The target was a 2Fe-2S iron-sulfur cluster-binding protein from Novosphingobium.

Target sequence: MPNFKVSTISTQDVTMAAAEGQSLMEALRDSGFEDIQAFCSGSCSCATCHVIIDADWFAKLPPVSEEESDLLDSIEGRLATSRLACQIPISGALEGMAIMVPPAA

Starting minibinder: NPERYEFSEEEEREVREVEEELERRLREAEERREERRARALRQALYAFRWMIRRQRSSPSSPKVRQIIREARRFLRAQQ

Structure prediction before any mutation:
């Protein structure tokens, strides 16, 4: 069960343990990170699960798909390491990944 | 903190300049009640601070410069 370091506007490096077989969005929501909105139910059809990935970790992730990139472009605040949490499956390879959950809309 | 010398003086100055510009534009957007713009600037400001803080514990000049470059690109797009 990999552990993640989750930061928000009010918290720093909170440890979140998450089981494989789910997406990062599901793990964040179930762990009580209120700024994650999951109206899309894990489909890549809207940008409500926006997260910022640490740059070292972002470089290790598979490239962003064209579909995800198009949705991210609809976010007025898209940054260079923006991802949609619903598109990141939890795996042991992600142990220690640092992410920031930006403030909700 | 003496360990901050791992960033160069130029990098420290540029980090401050970017942070101050993000803060200034956020205040302007809030005063004008431009909600979408304020949200974008707030997200950018907090993400910038977070990324820089992470670099202070294991500094890398190319990575610090990339963070600064991307923040400046964001600021240009917000004009």
């Amino acid at each position: 069960m990999p552990n993640f370091k989750v930061s928000t506007i009010s918290t720093q490096d909170v440890t979140m343990a998450a089981a494989e077989g789910q997406s990062l969005m599901e793990a964040l929501r179930d762990s009580g990170f209120e700024d994650i909105q999951a109206f899309c139910s894990g489909s890549c059809s809207c940008a409500t699960c926006h997260v910022i990935i640490d740059a070292d970790w972002f470089a290790k992730l598979p490239p962003v798909s064209e579909e995800e990139s198009d949705l991210l472009d609809s976010i007025e605040g898209r940054l260079a390491t923006s991802r949609l949490a619903c598109q990141i499956p939890i795996s042991g390879a992600l142990e220690g990944m640092a992410i920031m959950v930006p403030p909700a809309a | 903190n003496p360990e901050r010398y791992e960033f160069s003086e130029e990098e420290e100055r540029e980090v401050r300049e970017v942070e101050e510009e993000l803060e200034r534009r956020l205040r302007e957007a809030e005063e004008r009640r431009e909600e979408r713009r304020a949200r974008a600037l707030r997200q950018a400001l907090y993400a910038f601070r977070w990324m820089i803080r992470r670099q202070r514990s294991s500094p890398s000049s190319p990575k610090v410069r990339q963070i600064i470059r991307e923040a400046r690109r964001f600021l240009r797009a917000q004009q």

All structures and outcomes here are computational predictions, and none was measured in an experiment.

## Trial 1: Y46V

Y46V, in the binder's second helix, was predicted to be deleterious. Tyr46 had rested against the target's Ile9 and Met100, and with valine the model could not place the binder reliably. Valine was probably too short to reach these hydrophobic side chains. The starting design remained the incumbent, the best design so far.

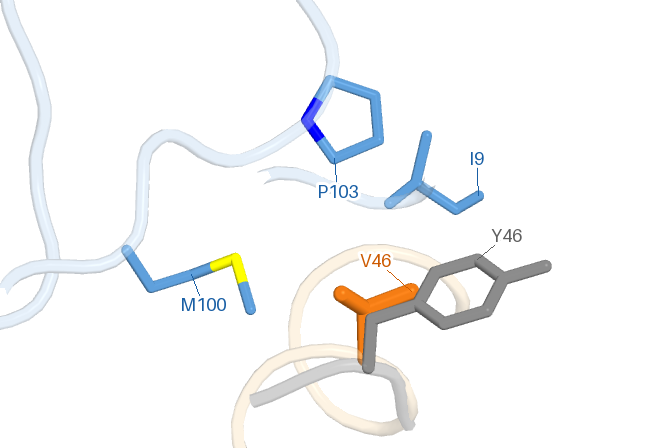
Y46V near the target's Ile9, Met100 and Pro103, with the old side chain gray, the new one orange and target residues blue. Dashes in these pictures mark polar contacts in a single prediction; the text goes by what most predictions agree on, which may be fewer bonds.

## Trial 2: Y46W

Y46W was predicted to be neutral and was not kept. Tryptophan met the same target residues as tyrosine, Ile9 and Met100. Together with the valine result, this suggested that a large ring mattered more than its exact identity.

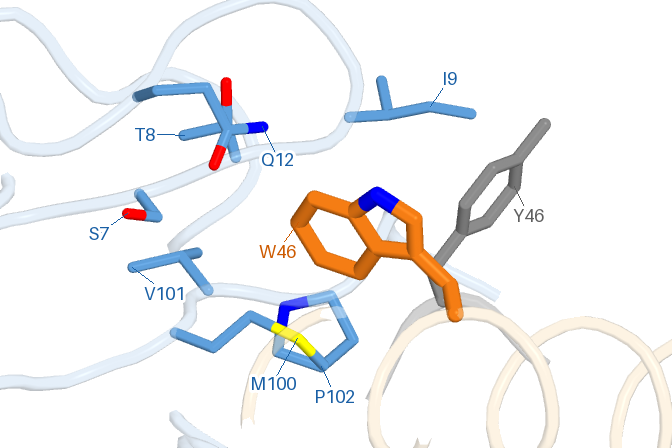
Y46W with target residues including Ile9, Gln12 and Met100.

## Trial 3: A71H

A71H, in the third helix, made the design far more likely to bind, by the model, and gave a new incumbent. Alanine had no consistent contact, while histidine grazed the target's Leu79. The binder's Gln43 also picked up the target's Ile52. A longer side chain may have helped seat the binder, but these modest changes did not explain so large a gain.

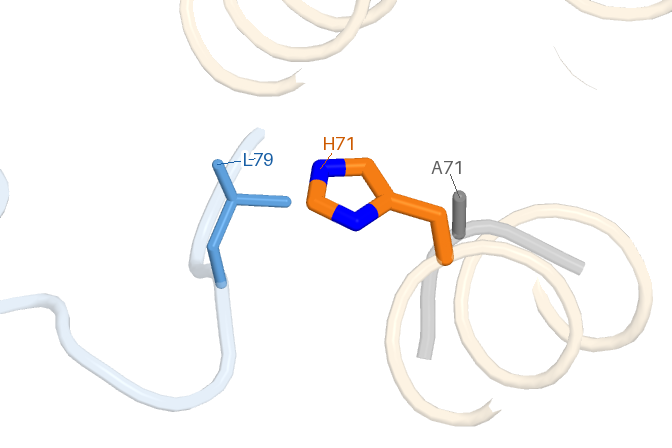
A71H beside the target's Leu79.

## Trial 4: E70Y

The neighboring mutation E70Y was predicted to be beneficial and joined the incumbent. Glutamate had lain against the target's Ala80, and tyrosine covered Thr81 as well. A ring plausibly suited these small, uncharged loop residues better than a carboxylate did.

Elsewhere, the binder's Gln55 gained a hydrogen bond to the target's Asp56, and the binder's Ile67 settled against the target's Ala55. The binder's Arg54 lost its packing against the target's Asp54 but kept their salt bridge.

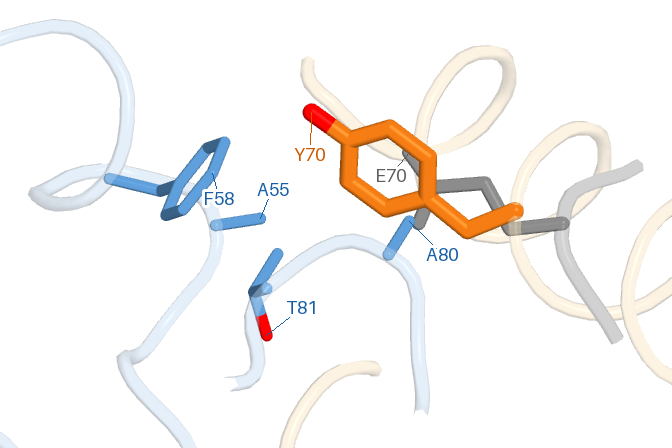
E70Y among the target's Ala55, Phe58, Ala80 and Thr81.

## Trial 5: R54V

With R54V, in the second helix, the design was much less likely to bind, by the model, and the incumbent stood. Arginine had formed salt bridges with the target's Asp13 and Asp54 and leaned on its Ala98. The variant had no trustworthy docked position, probably because a short, uncharged side chain could not pair with those aspartates.

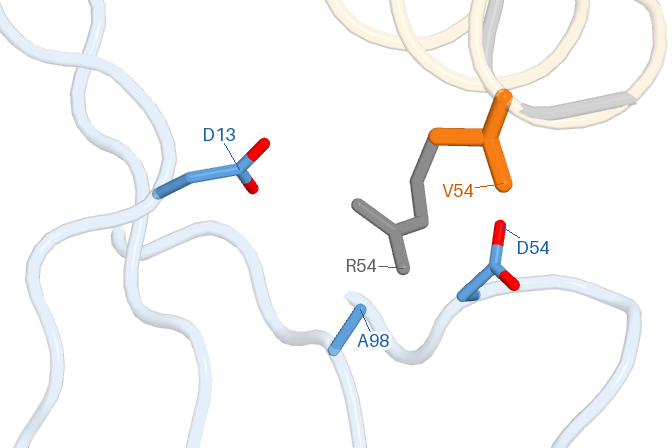
R54V laid onto the earlier design's pose, with the target's Asp13, Asp54 and Ala98.

## Trial 6: W50V

W50V, one helical turn away, was predicted to be strongly deleterious and was discarded. Trp50 had hydrogen-bonded to the target's Ser7 and spread across its Ser7, Ile53, Asp54, Ala98, Ile99 and Met100. With valine, no convincing binding arrangement emerged. So small a side chain presumably left this broad surface, made mostly of strands, uncovered.

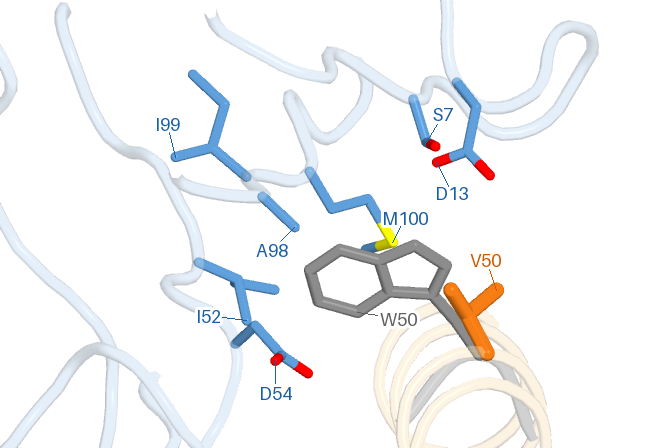
W50V laid onto the earlier design's pose, with target residues including Ser7, Ala98, Ile99 and Met100.

## Trial 7: Q43I

Q43I, in the second helix, was predicted to be beneficial and was carried forward. Glutamine had touched the target's Ile52 and Pro102 and hydrogen-bonded to the backbone of its Gly77. Isoleucine instead nestled against Pro102 and Pro103, while the binder's Arg39 gained a hydrogen bond to the Pro103 backbone. Proline rings offer nonpolar surface, which likely favored a compact hydrophobic partner.

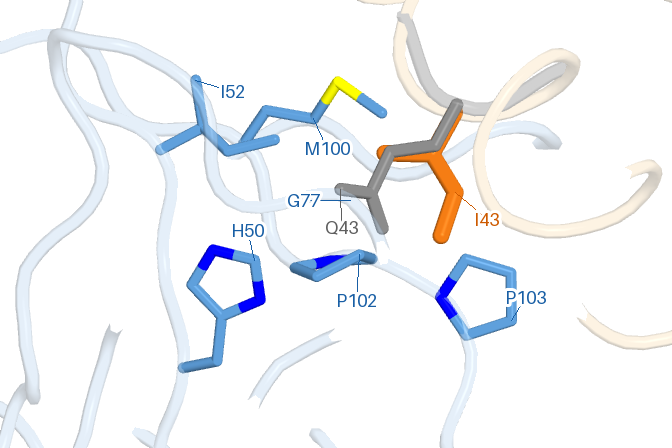
Q43I with target residues including Ile52, Gly77, Pro102 and Pro103.

## Trial 8: R49I

The model rated R49I neutral, so the incumbent stayed. Neither side chain at this second-helix position held a contact with the target. The binder's Met51 gained packing against the target's Thr81, without evident benefit.

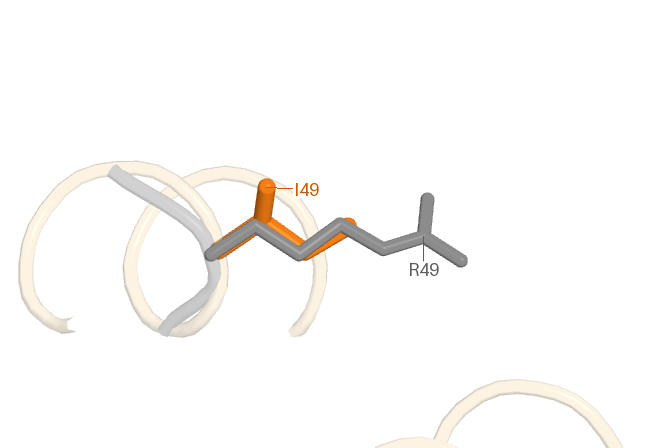
R49I, with no target residue close enough to be drawn.

## Trial 9: Q55V

Q55V left the design less likely to bind, by the model, and was dropped. Glutamine, in the second helix, had hydrogen-bonded to the target's Asp56, whereas valine made no lasting contact. Losing an amide able to reach and donate to that carboxylate was the likely cost.

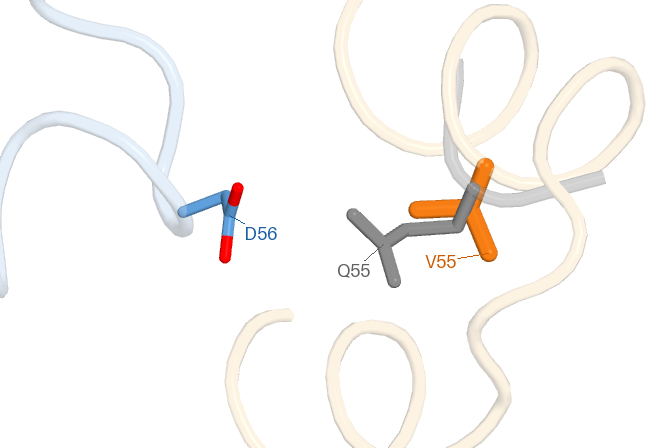
Q55V beside the target's Asp56.

## Trial 10: I43Y

I43Y was predicted to be strongly deleterious, and isoleucine stayed. Tyrosine kept the contact with the target's Pro103 but lost Pro102. Since both glutamine and isoleucine had fared better, the aromatic ring may have been too bulky to fit against the prolines.

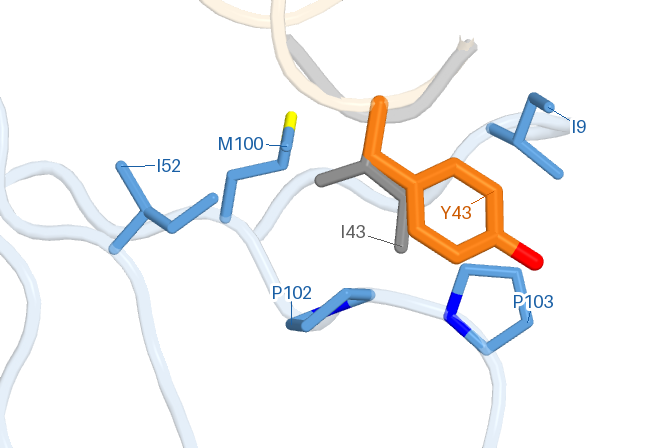
I43Y with target residues including Met100, Pro102 and Pro103.

## Trial 11: A47P

A47P, within the second helix, made binding far less likely, by the model, and was not adopted. Alanine had sat against the target's Ile52. Proline added the target's Leu79 and Met100, and the binder's Ile43 reached the target's Gly77.

However, the binder lost its hydrogen bonds from Arg39 to the target's Pro103 and from Gln55 to the target's Asp56, along with Arg54's salt bridge to the target's Asp13. Proline lacks the backbone hydrogen a helix relies on, so it may have distorted the helix carrying these residues.

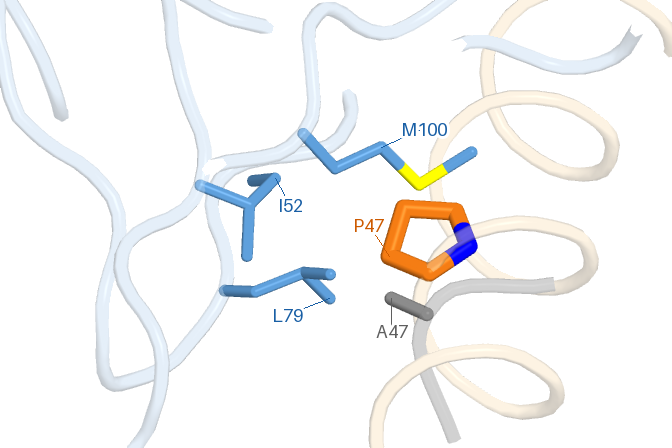
A47P among the target's Ile52, Leu79 and Met100.

## Trial 12: W50F

The prediction for W50F was neutral, leaving tryptophan in the incumbent. Phenylalanine gave up the hydrogen bond to the target's Ser7 and the contact with its Ile53, but covered the rest of the patch. The binder's Met51 and Arg53 also gained packing against the target's Thr81 and Gln12, respectively. Set beside W50V, this suggested that broad aromatic coverage mattered more than the hydrogen bond.

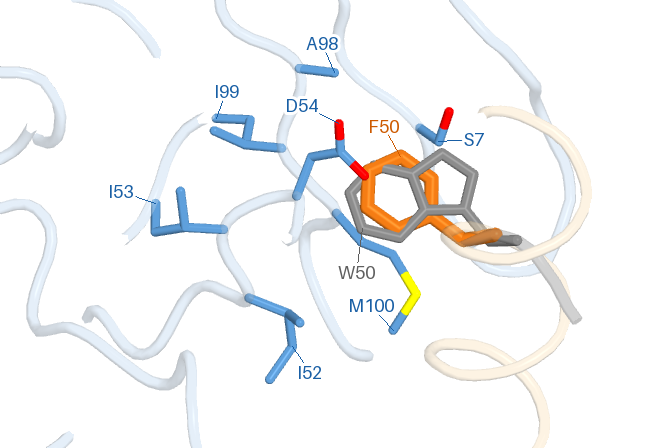
W50F with target residues including Ser7, Ile53, Ala98 and Met100.

## Trial 13: S57E

S57E, late in the second helix, was predicted to be neutral and was set aside. Neither serine nor glutamate engaged the target consistently, so the added charge apparently had little to act on.

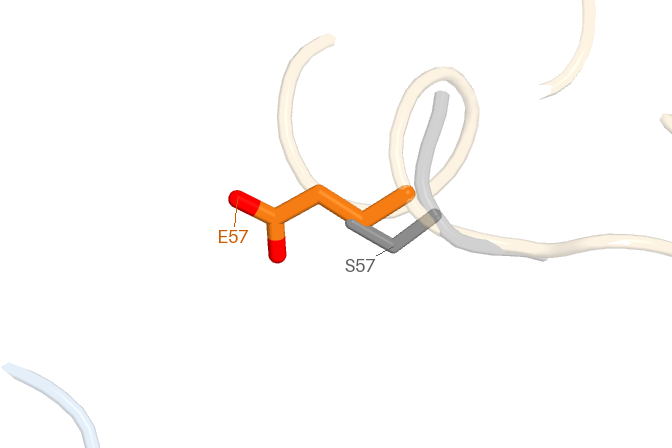
S57E, with no target residue near enough to be shown.

## Trial 14: H71L

H71L left the design about as likely to bind, by the model, and histidine was retained. Leucine brushed the target's Leu79 just as histidine had. The earlier gain over alanine therefore seemed to reflect size more than any chemistry peculiar to histidine.

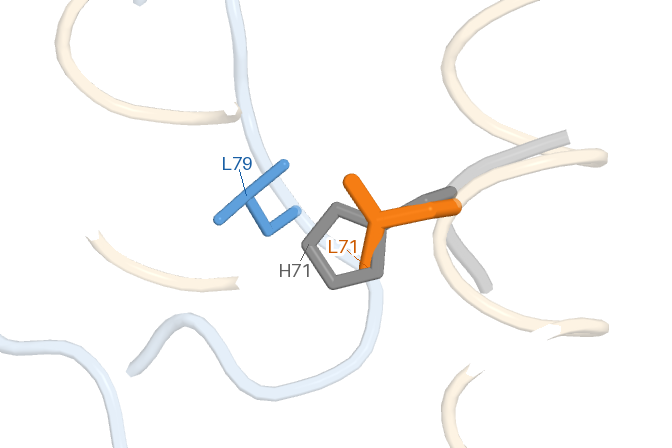
H71L beside the target's Leu79.

## Trial 15: M51A

M51A, in the second helix, was predicted to be deleterious and was not kept. Methionine had lightly touched the target's Ile52, Ile53, Asp54, Ala55 and Thr81, while alanine held on to none of them. The long, flexible side chain probably filled a gap, with its faint contacts adding up.

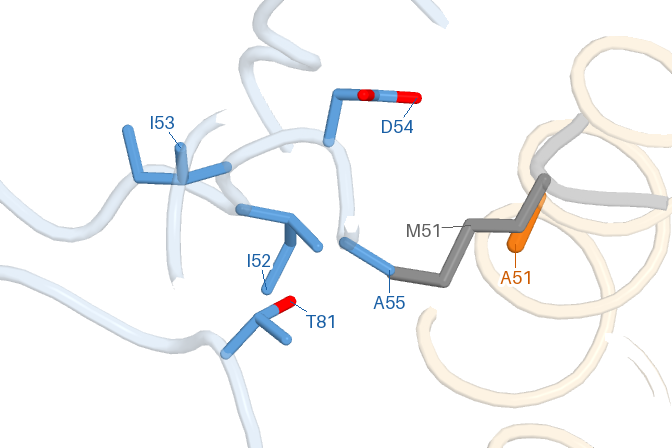
M51A with the target's Ile52, Ile53, Asp54, Ala55 and Thr81.

## Trial 16: K63F

K63F, in the loop before the third helix, came out neutral in the model, and the incumbent was unchanged. Lysine had lain against the target's Ala55 and Asp56. Phenylalanine extended this to Ala59, but the binder's Gln55 lost its hydrogen bond to Asp56. The gain and loss may have canceled out.

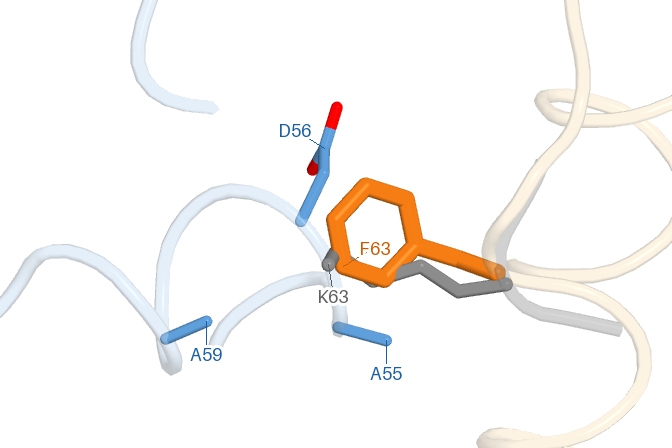
K63F near the target's Ala55, Asp56 and Ala59.

## Trial 17: R37Y

R37Y, in the second helix, was predicted to be neutral and was not carried forward. Both arginine and tyrosine only skimmed the target's Glu76, suggesting that the positive charge had contributed little.

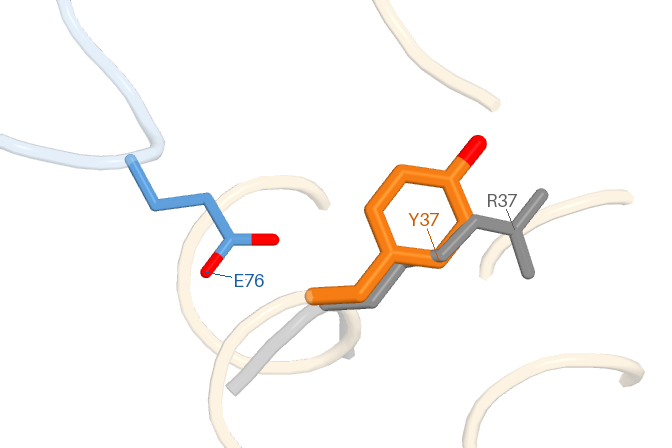
R37Y beside the target's Glu76.

## The final design

The best design was Q43I/E70Y/A71H. By the model, it was far more likely to bind than the starting design, and its interface was predicted with confidence.

Final sequence: NPERYEFSEEEEREVREVEEELERRLREAEERREERRARALRIALYAFRWMIRRQRSSPSSPKVRQIIRYHRRFLRAQQ

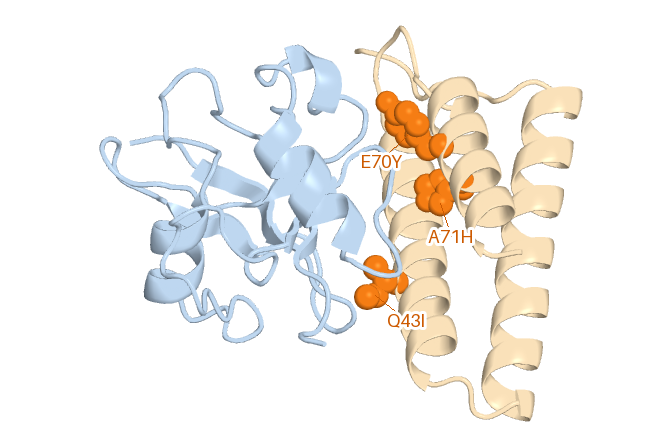
The whole final complex, with the target pale blue, the binder pale orange and the side chains changed by Q43I/E70Y/A71H as orange spheres.

## What the predictions favored

Along the binder's second helix, the predictions favored aromatic rings at positions 46 and 50: tyrosine or tryptophan facing the target's Ile9, and tryptophan or phenylalanine over its strands around Ala98 to Met100. They also favored a compact hydrophobic residue at position 43 against the target's Pro102 and Pro103, and a long, flexible methionine at 51. Beside this core, the target's acidic residues were best matched by arginine at binder position 54, for Asp13 and Asp54, and glutamine at 55, for Asp56.

On the third helix, the model preferred tyrosine at 70 over the target's Ala80 and Thr81, and histidine or leucine rather than alanine at 71, near its Leu79. The substitutions tried at binder positions 37, 49, 57 and 63 made little difference.

The predictions argued against shrinking binder residues 46, 50 or 51 to valine or alanine, removing the polar groups at 54 or 55, placing a bulky ring at 43, or putting proline into the helix at 47.